# Shaping a nanobody against an iron-molybdenum cofactor biosynthesis domain

The binder covers a patch of loop, strand and helix on the dinitrogenase iron-molybdenum cofactor biosynthesis domain-containing protein from Bacteroidia. All structures and binding outcomes here come from computation rather than experiment.

Target: MKVAIPSDDRVTITQRTGQSKGFMVYEVENNSVIYAEYRVNTQKEHDETEEHSHAQIIELLNDVDILLVAAIGKYMKKDIEQSNLKFQLVQGEKSLTQIIDNFIKSH

Starting nanobody: EVQLVESGGGLVQPGGSLRLSCAASGGTFSDAVMGWFRQAPGKEREFVAAINVALGTTAYADSVKGRFTISADNSKNTAYLQMNSLKPEDTAVYYCAKLDLRRGYDWGQGTLVTVSS

Backbone model:
């Protein structure tokens, strides 16, 4: 299972998913992280219909099973729901390390 | 091969301080995310703190904010956890963890911290 978390610094979750500099992608197997990588979000800041930003993120995460987010706008939620990508809100946690550890414990 | 060796655990009175060290060998330290976890008897492992070594950005569990400080010394390939104002509920085995890009987590053996009068 591949799990993504938006982050600018690989330590803290980005609050606005569509504006994240990138995504940590974790491969989770048998209650552990067996592989991790950071995927850079190369969207241009000043050339944004919101739809272009969402489409680029969904393509960047095309092999990811679930995206863990601090918040999600209604338009991004709609676009994800029309794709194979799932999402889940995380409550209160700001640390990627805490978020992924909590995810592993519950799955 | 990555190896992580924790040290600095021990017995301390409530209100006291300890500094834990995690010496890393193998892999690359300078772009790692270093973390500390703890596990008390009969409880699940819990996150304590993390640092991006290159950027210096940190994150903490709410239960330790303001009392614990994570740091890293790239010249010594070592992460630290300064623990102040210790409470009996901080009693646990503390584990160091390292995340390199294109690897999973590597774990240390743990060091015991006991906070008791």
């Amino acid at each position: 299972m591949k799990v993504a978390i938006p982050s600018d610094d690989r330590v803290t979750i980005t609050q606005r998913t569509g504006q994240s500099k990138g995504f940590m992608v974790y491969e989770v197997e048998n209650n552990s992280v067996i592989y991790a990588e950071y995927r850079v979000n190369t969207q241009k800041e000043h050339d944004e219909t919101e739809e272009h930003s969402h489409a680029q993120i969904i393509e960047l995460l095309n092999d990811v099973d679930i995206l863990l987010v601090a918040a999600i706008g209604k338009y991004m939620k709609k676009d994800i729901e029309q794709s194979n990508l799932k999402f889940q809100l995380v409550q209160g946690e700001k640390s990627l390390t805490q978020i992924i550890d909590n995810f592993i414990k519950s799955h | 091969e990555v190896q992580l060796v924790e040290s600095g655990g021990g017995l301390v009175q409530p209100g006291g301080s300890l500094r834990l060290s995690c010496a890393a060998s193998g892999g690359t330290f300078s772009d790692a995310v270093m973390g500390w976890f703890r596990q008390a008897p009969g409880k699940e492992r819990e996150f304590v703190a993390a640092i991006n070594v290159a950027l210096g950005t940190t994150a903490y569990a709410d239960s330790v904010k303001g009392r614990f400080t994570i740091s890293a010394d790239n010249s010594k390939n070592t992460a630290y956890l300064q623990m102040n104002s210790l409470k009996p509920e901080d009693t646990a085995v503390y584990y160091c963890a390292k995340l390199d890009l294109r690897r999973g987590y590597d774990w240390g053996q743990g060091t015991l911290v006991t906070v008791s009068s």

Numbering runs sequentially along each chain, without an antibody scheme. Each variant is compared with its parent, the best design so far. Substitutions are always in the binder.

## N52D

Problem: N52 in CDR2 hydrogen-bonds to the backbone of target D9. How does aspartate compare?

Solution: Computed binding goes down. D52 forms a salt bridge with target R10 and touches V11, but the D9 bond disappears, as do contacts from binder D31 and V33. The new charge pair apparently cannot cover those losses.

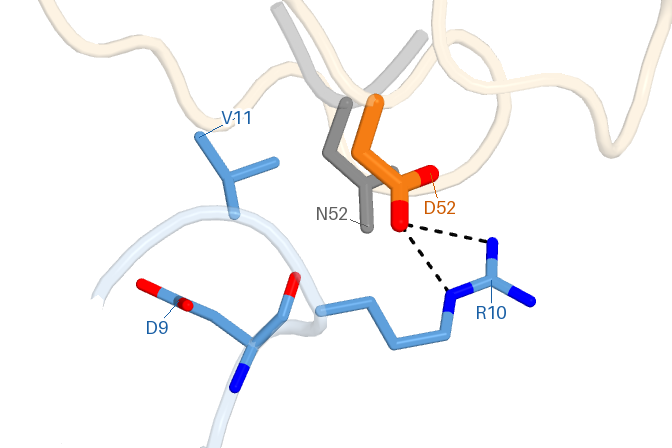
N52D beside target D9, R10 and V11, with the old side chain gray, the new one orange and target residues blue. Here and below, any dashes link polar atoms that lie close in one sampled model; some don't hold up in repeat predictions, and the text doesn't count them.

## L55F, R102T and G104R

Problem: L55 rests against target D9, R102 bonds to target Y35 and the A36 backbone, and G104 grazes that strand. What happens when all three change?

Solution: This variant is expected to be a much weaker binder. It has no reliable modelled placement, so its contacts cannot identify a culprit.

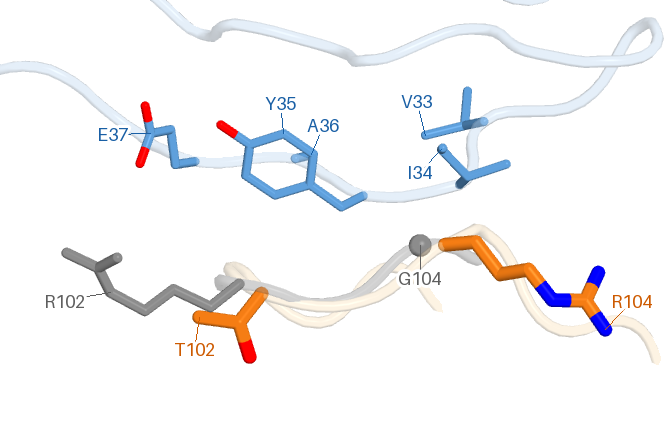
R102T and G104R near target V33 through E37.

## V33S

Problem: Binder V33 in CDR1 packs against target R10 and V11. What does serine do here?

Solution: The substitution is predicted to be very harmful, and the binder's position becomes uncertain. A small polar side chain may remove nonpolar support for this arrangement of loops.

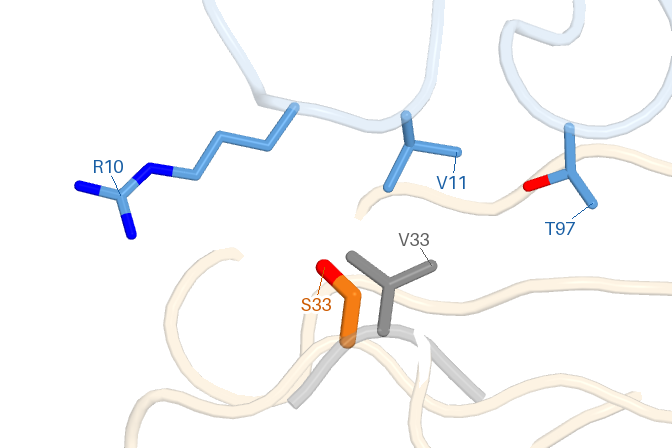
V33S with target R10, V11 and T97.

## T57W, L101M and G104I

Problem: T57 touches target D9, L101 touches target R10 and E37, and G104 lies near the target strand. How does this trio fare?

Solution: Computed binding drops sharply, leaving no dependable docking arrangement. Added bulk could be responsible, but the three effects cannot be separated.

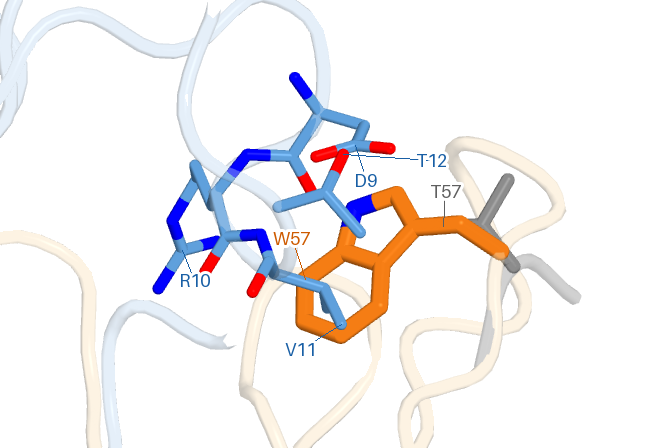
T57W near target D9 through T12, with the variant laid onto the earlier design's pose.

## G104R

Problem: G104 in CDR3 only brushes target V33, I34 and Y35. What does arginine alone do?

Solution: It is predicted to be very harmful. R104 hardly reaches target A36, while binder R102 loses its packing on target Y35 and binder R103 its backbone bond to A36. Glycine probably lets CDR3 approach the strand closely, which would also fit both earlier combinations that replace it.

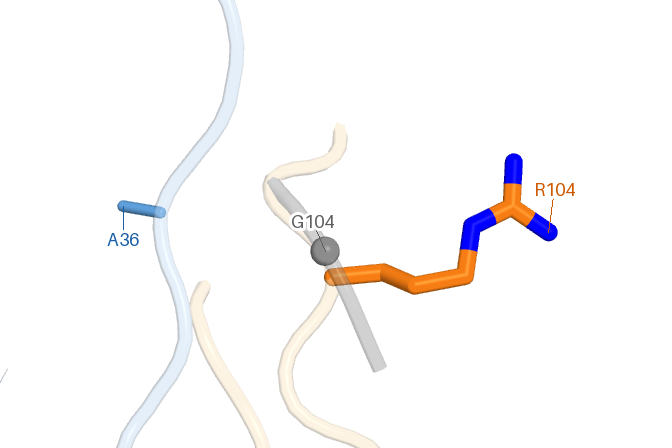
G104R near target A36, with the old binder laid onto the new pose.

## R103Q

Problem: R103 makes a backbone-to-backbone hydrogen bond with target A36. Does its side chain matter?

Solution: Computed binding falls. Q103 loses that bond and only skims target Y35 through E37. Glutamine has the same backbone atoms, so the effect is presumably indirect, through loop shape.

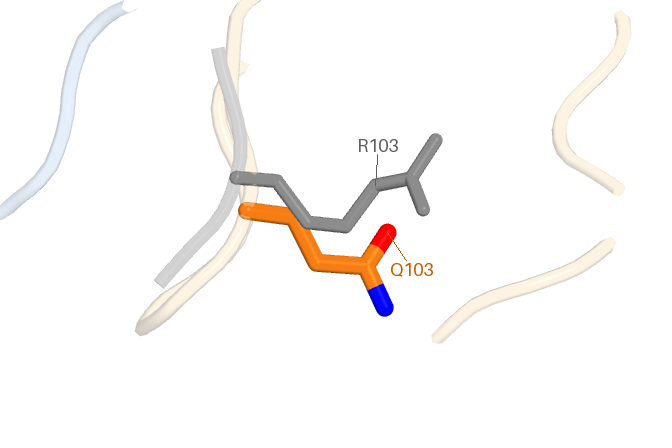
R103Q, with the old binder laid onto the new pose and no target residue close enough to draw.

## A54E

Problem: A54 in CDR2 has no consistent contact with the target. What follows from placing glutamate there?

Solution: The variant is expected to be a stronger binder and becomes the parent. E54 also lacks a stable contact, so the contacts leave the gain unexplained.

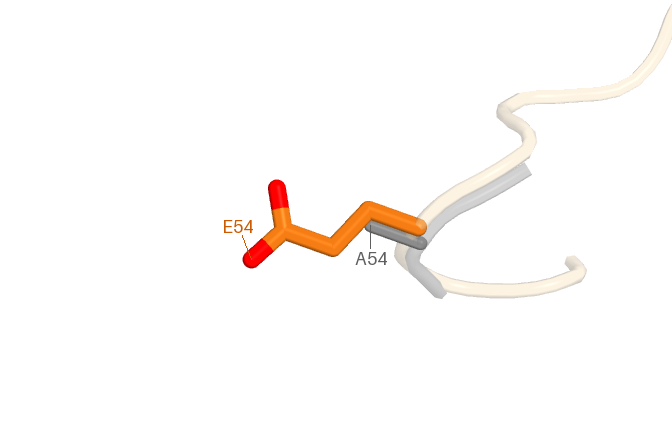
A54E, with no target residue close enough to draw.

## L101Q

Problem: In this parent, L101 packs against target M24, E37 and Y38. How does glutamine compare?

Solution: The change is predicted to be harmful. Q101 touches target Y38 and bonds to its backbone, but leaves M24 and E37. Binder Y105 gains a bond to target T97, while binder F37 parts from target D101. The added hydrogen bonds seem a poor trade for the lost packing.

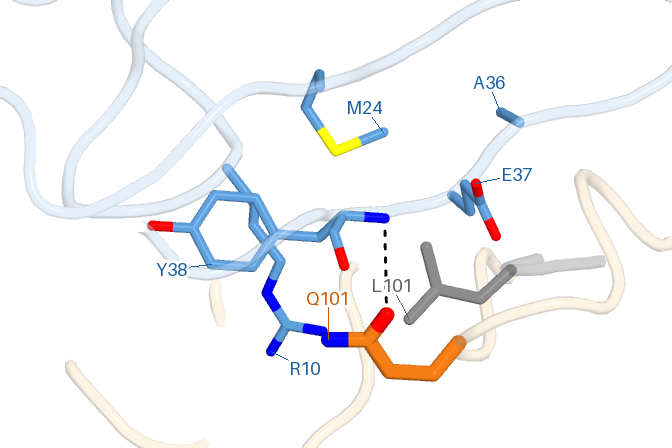
L101Q among target R10, M24, A36, E37 and Y38.

## D31S, T57F and Y105I

Problem: D31 bonds through backbone to target R10, T57 touches target D9, and Y105 both packs and pairs backbones with target V33. What do these substitutions do together?

Solution: Computed binding goes down steeply. F57 and I105 still pack, but both hydrogen bonds vanish, and binder L55 and L99 lose touch with target D9 and A36, respectively. The losses are spread out, and no single substitution can be blamed.

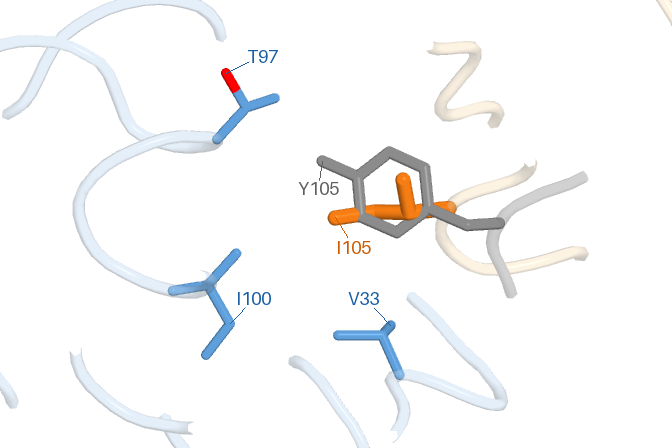
Y105I with target V33, T97 and I100.

## N52D with E54 present

Problem: N52 still bonds to the target D9 backbone. How does aspartate fare in the parent carrying E54?

Solution: A much weaker binder is expected. The salt bridge to target R10 again comes at the expense of the D9 bond and the contacts of binder D31 and V33, apparently a costly exchange here.

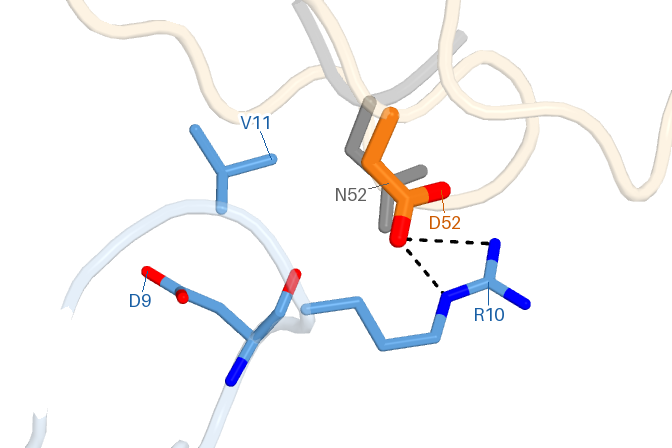
N52D beside target D9, R10 and V11.

## L101I

Problem: L101 lies against target M24, E37 and Y38. What if it becomes its isomer, isoleucine?

Solution: This is predicted to be very harmful. I101 makes only glancing contacts, and binder L99 leaves target A36. Branching nearer the backbone probably spoils the fit, suggesting that hydrophobicity alone is insufficient.

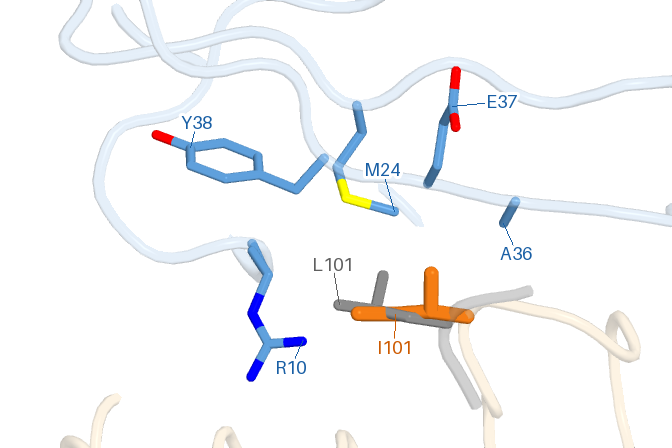
L101I among target R10, M24, A36, E37 and Y38.

## V33E, N52R and R103M

Problem: Binder V33 touches target R10 and V11, while N52 and R103 bond to the backbones of target D9 and A36. What is the combined effect?

Solution: Computed binding declines. Both backbone bonds survive and E33 bonds to target T97, but the valine's packing is gone and R52 sits near the positive target R10. Charge repulsion may contribute, though no substitution is isolated.

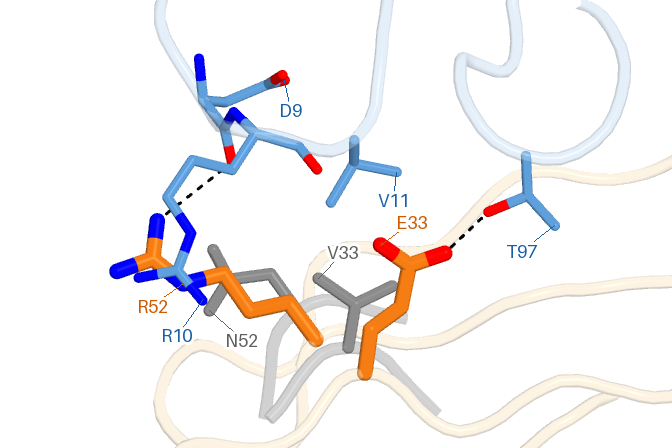
N52R and V33E with target D9, R10, V11 and T97.

## N52Y

Problem: N52 offers a hydrogen bond to the target D9 backbone. What does an aromatic ring do instead?

Solution: It is predicted to be harmless, with no clear gain, so the parent stays. Y52 packs on target R10, and binder T57 reaches target V11. These contacts may offset the lost bond and the packing lost by binder V33 and L55.

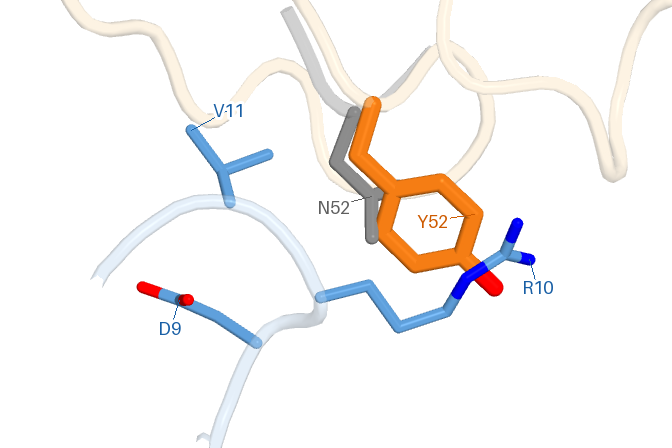
N52Y beside target D9, R10 and V11.

## R102G

Problem: R102 packs against target Y35 and pairs backbones with A36. What happens without its side chain?

Solution: Computed binding goes up, and G102 joins E54 in the parent. The A36 bond persists without the Y35 packing. The backbone seems to be what counts, and glycine may help it settle against the strand.

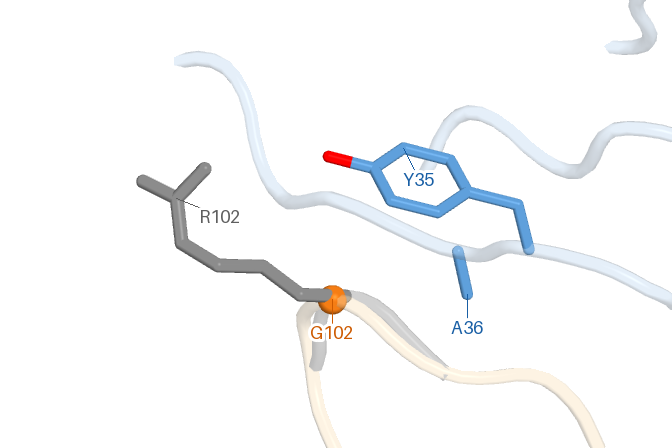
R102G beside target Y35 and A36.

## N52D with E54 and G102 present

Problem: N52 retains its bond to the target D9 backbone. How does aspartate fare now?

Solution: The substitution is predicted to be very harmful. D52 trades that bond for the target R10 salt bridge, and binder V33 leaves target V11. Here too, the bridge alone appears insufficient.

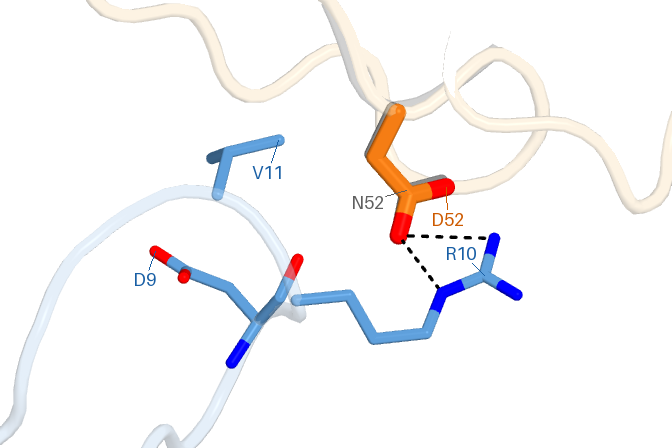
N52D near target D9, R10 and V11.

## L101F

Problem: L101 now touches target R10, M24, E37 and Y38. How does phenylalanine compare?

Solution: Computed binding falls sharply. F101 keeps only target E37 and Y38, suggesting that the larger ring seats poorly in this parent.

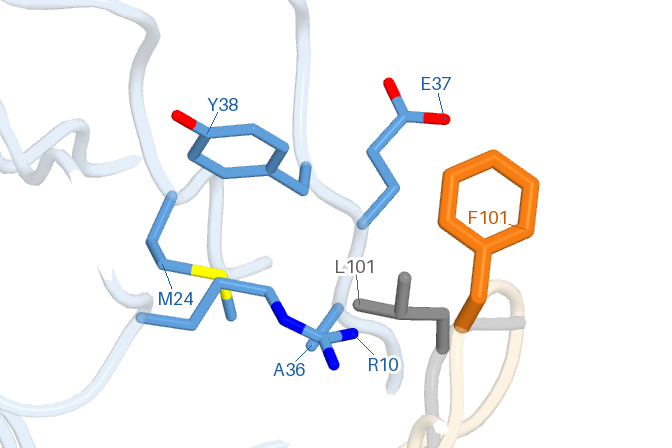
L101F among target R10, M24, A36, E37 and Y38.

## N52D, D100E and L101F

Problem: N52 bonds to target D9, binder D100 grazes target A36, and L101 touches target R10, M24, E37 and Y38. What happens when they change together?

Solution: The variant is expected to be a stronger binder, and all three substitutions are kept. Binder D52 and E54 both form salt bridges with target R10, which L55 also touches, while binder T57 takes over bonding to the D9 backbone. Binder D31 and V33 lose their contacts. F101 reaches target R10, M24 and E37, and E100 still only grazes A36.

N52D and L101F are each predicted to be very harmful alone in the same parent, so the gain appears to depend on a joint rearrangement. D100E is never tested alone, leaving its share unknown.

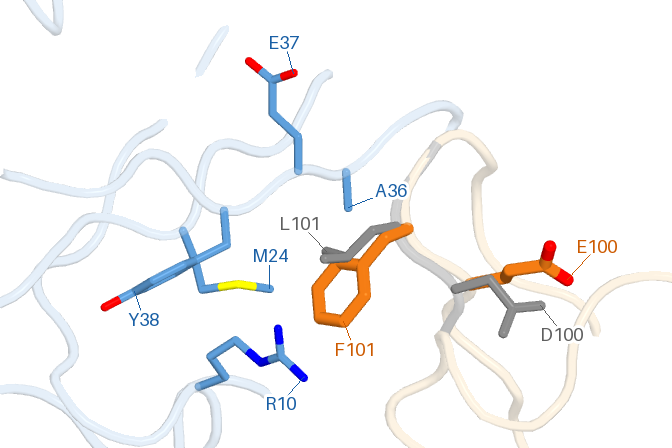
L101F and D100E with target R10, M24, A36, E37 and Y38.

## What this target wants from a binder

The best design carries N52D, A54E, D100E, L101F and R102G. It is expected to be a much stronger binder than the start, with a confidently modelled interface.

Final nanobody: EVQLVESGGGLVQPGGSLRLSCAASGGTFSDAVMGWFRQAPGKEREFVAAIDVELGTTAYADSVKGRFTISADNSKNTAYLQMNSLKPEDTAVYYCAKLEFGRGYDWGQGTLVTVSS

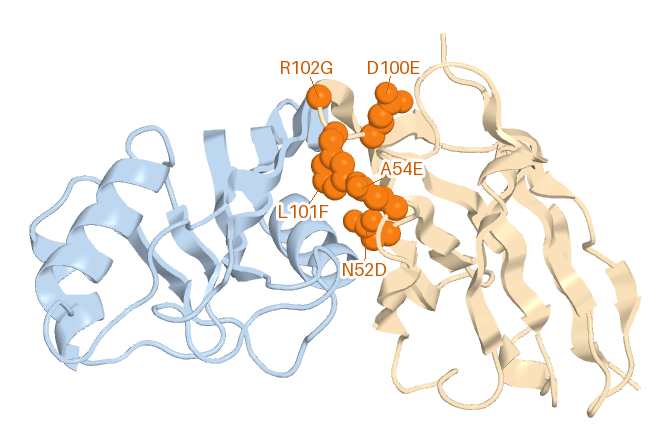
The whole final complex, with the target pale blue, the binder pale orange and side chains that differ from the start as orange spheres.

The predictions favor a CDR3 whose backbone, from binder 102 to 105, hydrogen-bonds along target V33, I34 and A36. That stretch does best with glycines at 102 and 104, arginine at 103 and tyrosine at 105. Nearby, binder L99 packs on target Y26, V33 and A36. Binder 101 needs a well-fitting hydrophobe reaching target M24: leucine, or phenylalanine alongside D52 and E100.

Around target R10, the favored arrangement is acidic binder D52 and E54, supported by L55 packing and the T57 bond to target D9. On the helical side, binder F37 and F47 cover target T97 and its neighbors, and binder R45 pairs with target D101. These framework residues are never varied, so their importance is inferred from contacts alone.

The predictions disfavor bulk at binder 104, serine at 33, glutamine at 103, glutamine or isoleucine at 101, and either N52D or L101F on its own. A new salt bridge or larger hydrophobe appears to pay off only when the surrounding loops accommodate it.